Researcher: The target is a beta-1,3-N-acetylglucosaminyltransferase family protein from Asteraceae.

Target sequence: METIMKHICLLIFICLVCRDVYSQDFNLSIRQEQTATPREWDVTLENTSPCVILNAYLDCKGFQSHREINPKVILKQGDVCIVNDGQRMNPSDSLHFIYAWETQFAFKLLNQSIACS

Starting minibinder: NNFHHVHLSFMQRMMIYQIISFLKSLRRKAELVINAAKKSDSPGARKLIEDLRELYEVLDKIIKILKKFVEENQ

Predicted structure:
């Protein structure tokens, strides 16, 4: 009864996770959420795959922030942002930074290399 | 009994890393709300901070267990 409902809920959760796995490639995950502070966004860069991301670059053309960002997380050089100081991201590695601007910026993965073992 | 190591398939590892990612997103949300609530001096904010710190610690423990499991069994 309640046990059956718990198994059904777990199966639905697993199916939703499996669907996301099948629909994703091995690209660096980029997620943004507005913080409790207006015009401030928390960005998560994450390797959600079992593969190693060796180099990742973002398209940062037009990106600006009133708030300083740790250059080891993301460093803008011209129109390109270097992720993780050019170092690899192992599976489950994640980086966070907060930027502040009048509008949200749409980060896109420009390039990456991966190694799957 | 020497069953301390289990081989996980690539798809099983993908699933576990997706679960870890979801839990990390919840942990991050808790952290951000805690940081925002610290700016208030109300009793409600202190209660919220305490509850979210407990949630953060539970999520952190689960994440560490899952990372250890997947890394030891690939």
């Amino acid at each position: 009864m309640e046990t059956i409902m718990k198994h059904i809920c777990l199966l639905i959760f697993i199916c939703l996770v499996c669907r996301d796995v099948y629909s994703q490639d091995f690209n660096l995950s980029i997620r943004q959420e507005q913080t409790a502070t207006p015009r401030e966004w928390d960005v998560t860069l994450e390797n959600t795959s079992p593969c190693v991301i060796l180099n990742a670059y973002l398209d940062c053309k037009g990106f600006q922030s009133h708030r300083e960002i740790n250059p080891k997380v993301i460093l803008k050089q011209g129109d390109v942002c270097i992720v993780n100081d050019g170092q690899r991201m192992n599976p489950s590695d994640s980086l966070h930074f907060i930027y502040a601007w009048e509008t949200q910026f749409a980060f896109k993965l420009l390039n990456q290399s991966i190694a799957c073992s | 009994n020497n069953f301390h190591h289990v081989h996980l398939s690539f798809m099983q590892r993908m699933m576990i890393y997706q679960i870890i990612s979801f839990l990390k997103s919840l942990r991050r949300k808790a952290e951000l709300v805690i940081n925002a609530a610290k700016k208030s001096d109300s009793p409600g904010a202190r209660k919220l901070i305490e509850d979210l710190r407990e949630l953060y610690e539970v999520l952190d423990k689960i994440i560490k267990i899952l990372k250890k499991f997947v890394e030891e069994n690939q």

Modeller: All structures and binding effects here are computed, not measured.

Researcher: What does F10V/M15F/L32H do to the starting binder?

Modeller: Predicted binding is weaker, so the start remains the parent sequence. Binder F10 rests against target F26, P50 and C51, whereas valine only grazes F26 and P50. Binder F15 packs against target V17, and H32 hydrogen-bonds to target E33 and D42, but R13 loses its bond to the target's S117 backbone. Losing the ring at position 10 may outweigh the gains.

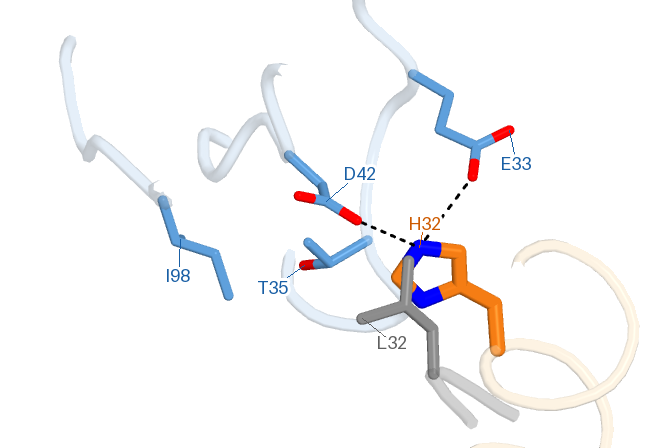
L32H near target E33 and D42, with the old side chain gray, the new one orange and target residues blue. Only one of the repeated predictions is pictured each time, with dashes for its possible hydrogen bonds; the text goes by what most predictions agree on, which may be fewer bonds.

Researcher: What about M15Y/Y17S?

Modeller: Computed binding goes down sharply, and the mutant cannot be placed reliably. Binder M15 only brushes the target, but Y17 lies against target P50, P91 and S92. Aromatic rings pack well on prolines, so shrinking this one to serine is the likelier cause.

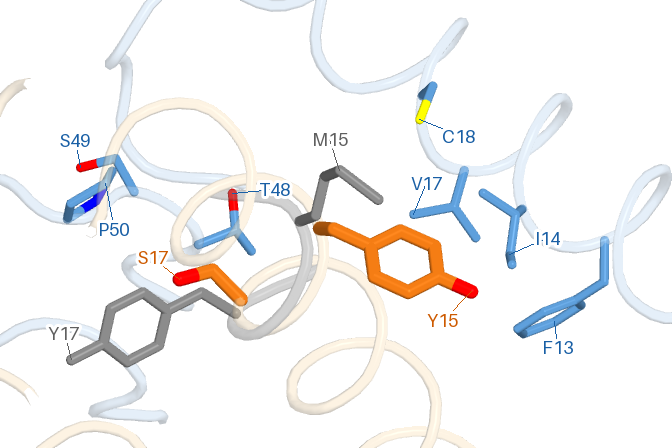
M15Y/Y17S overlaid on the parent's pose, near target V17 and P50.

Researcher: And F10S/M11L/R13E?

Modeller: Predicted affinity is far lower, with no dependable pose. Binder M11 is marginal, but serine removes F10's hydrophobic ring, and glutamate reverses the charge of R13, which touches target P50 and bonds to the S117 backbone. Either could be costly.

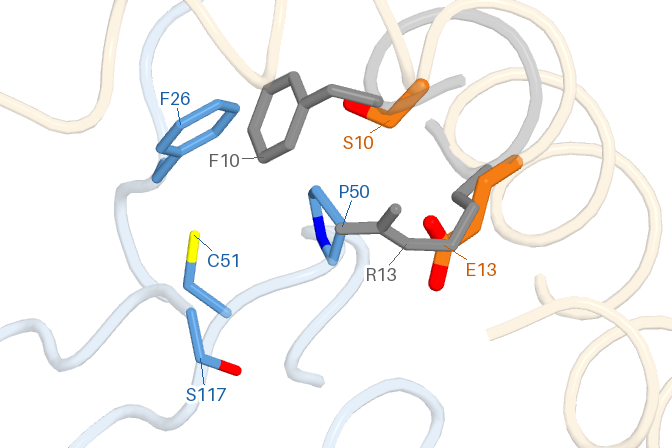
F10S/R13E beside target F26, P50, C51 and S117.

Researcher: How does M14Y/K29R/L32H fare?

Modeller: Predicted binding is much stronger, and this becomes the parent sequence. Binder M14 packs against target F26 and P50. Tyrosine keeps both, adds Q24 and S49, and hydrogen-bonds to the D25 backbone. Binder R29 preserves the salt bridge to target E33, while H32 adds packing against E33 and a hydrogen bond to D42, which leucine only touches. Binder K24 also gains a salt bridge to target E46. Tyrosine's blend of ring and hydroxyl plausibly helps, though no mutation is isolated.

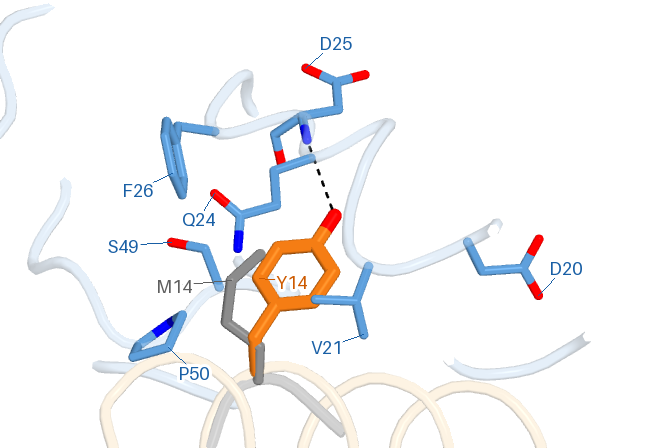
M14Y among target Q24, D25, F26, S49 and P50.

Researcher: What happens with S21D/R29I/K39E?

Modeller: Computed binding falls steeply, leaving no trustworthy pose. Binder S21 hydrogen-bonds to target E46, which may repel aspartate, and isoleucine cannot replace R29's salt bridge to target E33. Binder K39 makes only glancing contact.

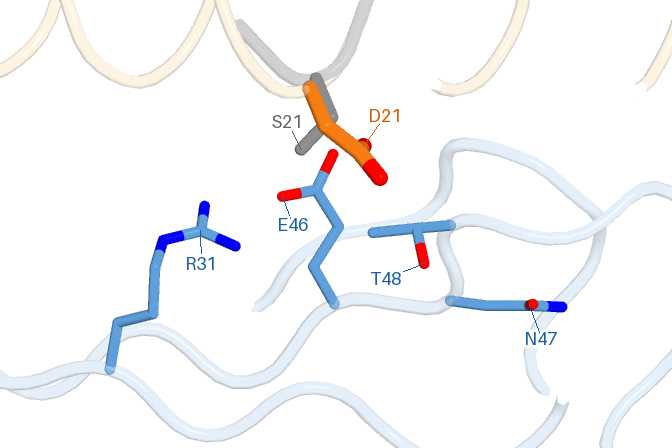
S21D overlaid on the parent's pose, near target R31, E46 and T48.

Researcher: And with M15R/A36D/K67V?

Modeller: Predicted affinity is much lower, and the placement is uncertain. In the parent sequence, M15 packs against target V17, binder A36 skims the target's own A36, and K67, on the second helix, skims target S92. These light contacts do not explain so large a loss.

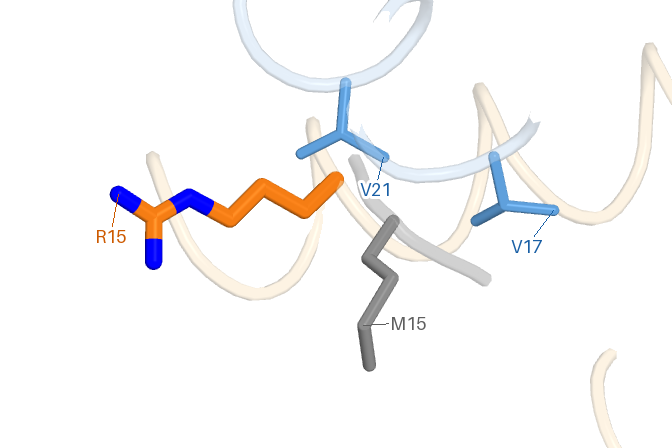
M15R beside target V17 and V21.

Researcher: What does S21M/K24D do?

Modeller: Predicted binding is far weaker, without a reliable pose. Binder S21 and K24 both engage target E46, and K24 also hydrogen-bonds to target S94 and the S92 backbone. Methionine trades a small hydroxyl-bearing side chain for bulk, and aspartate brings like charges together, so both probably disturb this polar network.

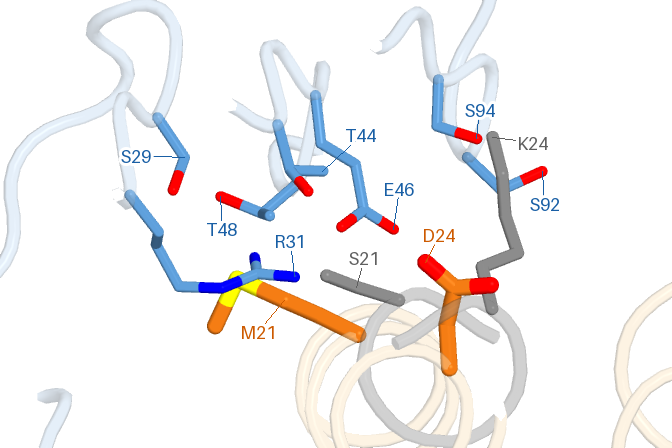
S21M/K24D facing target E46, T48, S92 and S94.

Researcher: How about R13M/R28Q/R29K?

Modeller: Computed binding goes down a long way, and no pose is convincing. Binder R13 touches target P50, while R28 pairs with target D42 and leans on H96. Neutral glutamine cannot form that salt bridge, making R28Q a suspect. Lysine at 29 already pairs with target E33 in the starting binder.

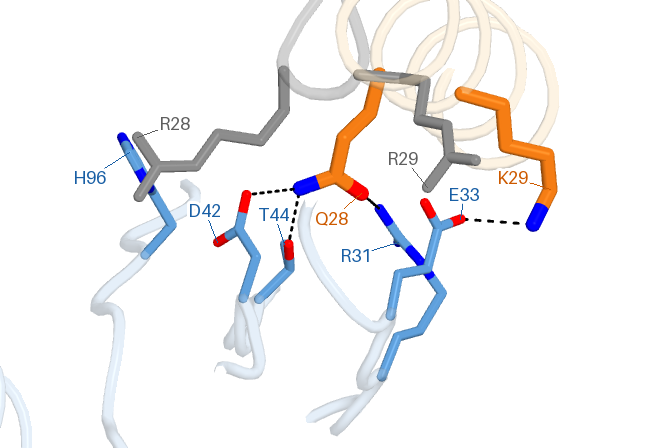
R28Q/R29K near target E33, D42 and H96.

Researcher: What comes of M11A/N35D?

Modeller: Predicted affinity is higher, and this mutant is the new parent sequence. Binder M11 packs against target Q24, which alanine only grazes. Binder N35 has no lasting contact, while aspartate brushes target A36, and binder K39 gains a hydrogen bond to that residue's backbone. The new bond may help, but the contacts give no clear explanation.

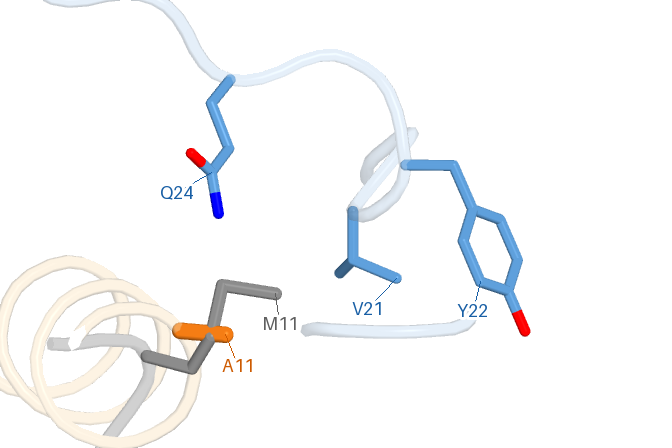
M11A near target V21, Y22 and Q24.

Researcher: What about F10V/Y14L/K24M?

Modeller: Predicted binding is much weaker, with no credible placement. The binder loses both rings that lie on target F26 and P50, Y14's bond to the target's D25 backbone, and K24's charge opposite target E46. Hydrophobic replacements alone seem insufficient.

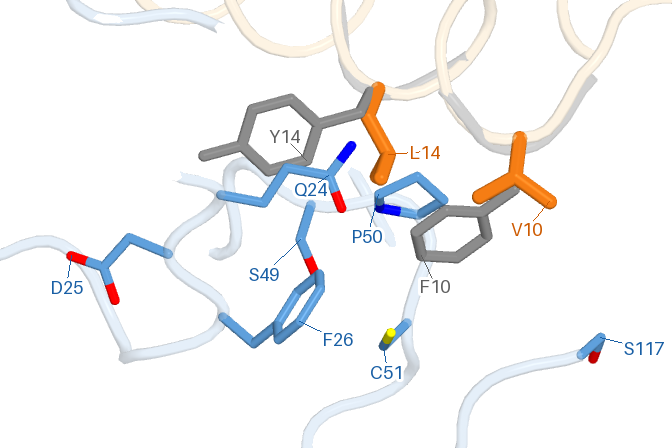
F10V/Y14L overlaid on the parent's pose, by target D25, F26 and P50.

Researcher: And F3Y/Y17I/S21K?

Modeller: Computed binding drops heavily, and the pose is unresolved. Binder F3 has no stable contact. Isoleucine lacks the flat face Y17 offers target P50 and P91. Binder S21 now hydrogen-bonds to target R31 as well as E46, so lysine may be too long there or be repelled by the arginine.

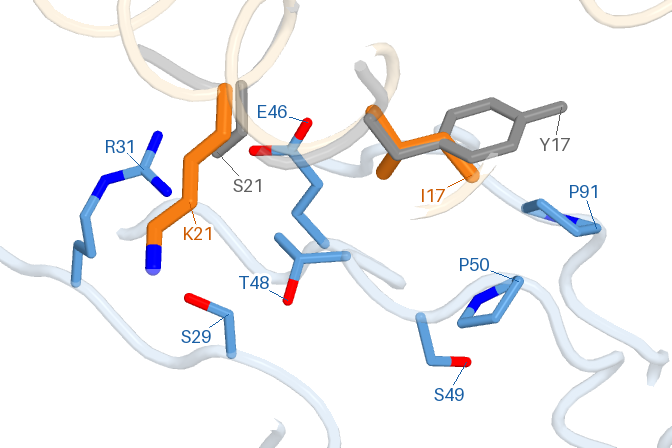
Y17I/S21K near target R31, E46, P50 and P91.

Researcher: How does I19K/I20V/K24A compare?

Modeller: Predicted affinity is far lower, although the mutant still has a pose. Binder position 19 makes no lasting contact with either side chain, and position 20 only skims target S92 with either. Alanine at 24 loses the salt bridge to target E46 and the hydrogen bonds to S92 and S94. That is the likeliest cause, though binder H32 also stops packing against target E33.

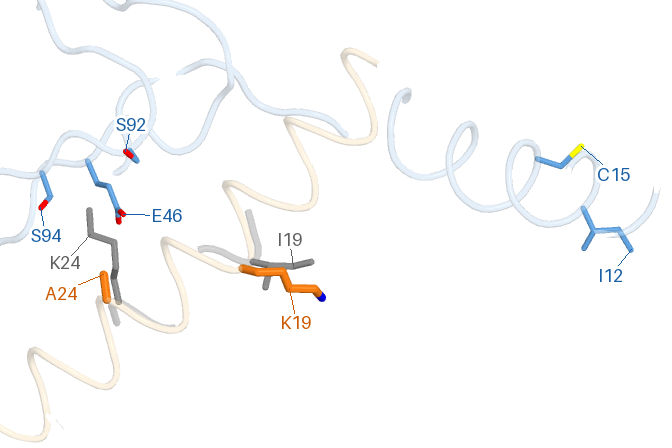
I19K/K24A with target C15, E46, S92 and S94.

Researcher: What is the effect of Q18S/K24R/K39R?

Modeller: Predicted binding is greatly weakened, and no pose is dependable. Serine may be too short for binder Q18's bond to the target's T48 backbone. The arginines keep their charge but may not reproduce K24's fit among target E46, S92 and S94, or K39's bond to target A36.

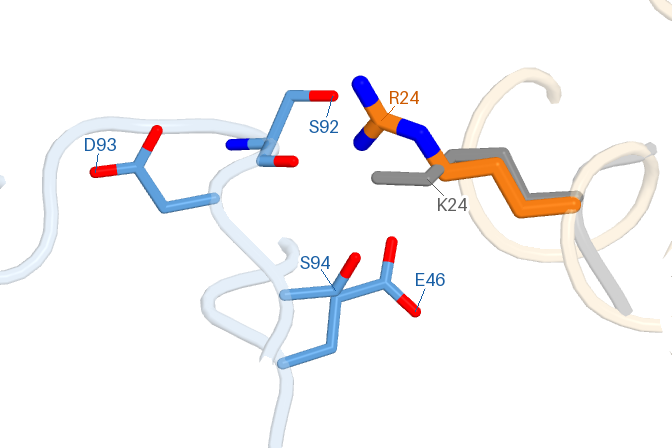
K24R overlaid on the parent's pose, near target E46, S92 and S94.

Researcher: And F10V/Y14H/K24N?

Modeller: Computed binding goes down sharply, with the placement in doubt. Valine reduces the surface offered to target F26 and P50, histidine probably falls short of Y14's reach to target D25, and neutral asparagine cannot form a salt bridge with target E46.

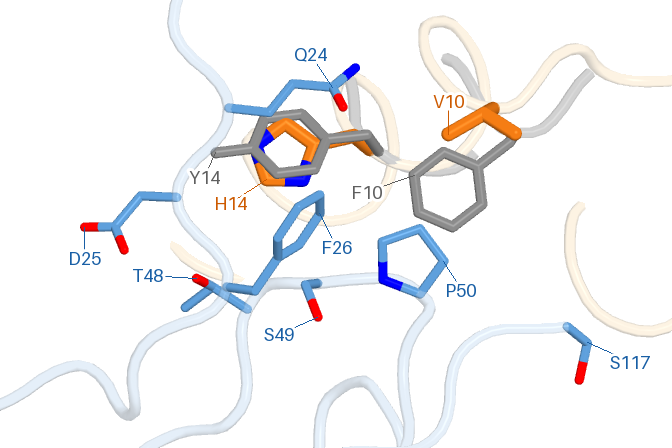
F10V/Y14H overlaid on the parent's pose, beside target D25, F26 and P50.

Researcher: What does F3L/K68E do?

Modeller: Predicted affinity is about the same, so the parent sequence stays. Binder position 3, in a loop, and position 68, on the second helix, make no lasting target contact before or after, which probably explains the tolerance.

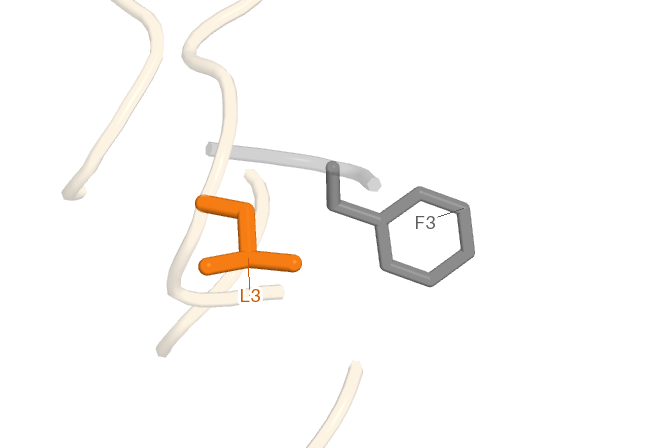
F3L with the old binder overlaid on the new pose and no target residue close enough to draw.

Researcher: How does R13L/Y14D fare?

Modeller: Predicted binding is far weaker, with no reliable pose. Binder R13 touches target P50, which leucine might also manage. Aspartate replaces Y14's ring with a charge beside target F26 and near acidic D25, probably the greater problem.

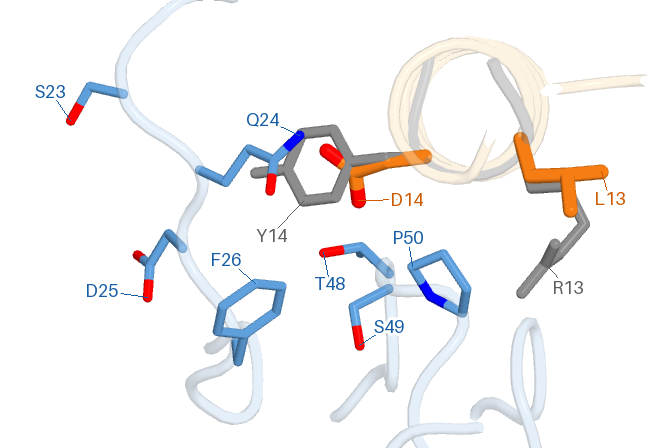
R13L/Y14D overlaid on the parent's pose, near target D25, F26 and P50.

Researcher: Which design is best overall?

Modeller: The one carrying M11A/M14Y/K29R/L32H/N35D. Its predicted binding is much stronger than the start's, and its interface is modelled with confidence.

Final sequence: NNFHHVHLSFAQRYMIYQIISFLKSLRRRAEHVIDAAKKSDSPGARKLIEDLRELYEVLDKIIKILKKFVEENQ

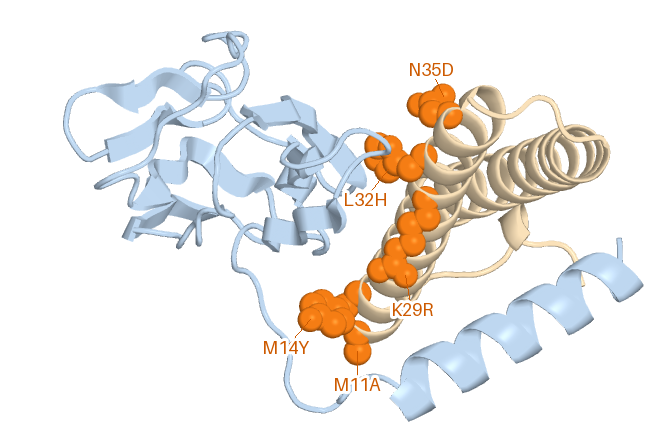
The final complex, with the target pale blue, the binder pale orange and side chains that differ from the start as orange spheres.

Researcher: What does this target want from a binder?

Modeller: The predictions favor aromatic and polar patches along the binder's first helix. Binder F10, Y14 and Y17 surround target P50, with F10 and Y14 also covering F26, Y17 reaching P91, and Y14 bonding to the D25 backbone. Binder R13 adds packing on P50.

Further along, they favor glutamine at 18 for the target's T48 backbone, a small serine at 21 for target R31 and E46, and lysine at 24 for target E46, S92 and S94. Binder R28, R29 and H32 complement acidic target D42 and E33. At the edges, K39 bonds to target A36 and K67 packs against target S92.

Because the mutations come in groups, individual roles remain inferences. Still, the predictions argue against shrinking the aromatic rings, enlarging position 21, replacing K24, or putting neutral or acidic side chains where the binder's positive charges meet the target's acids.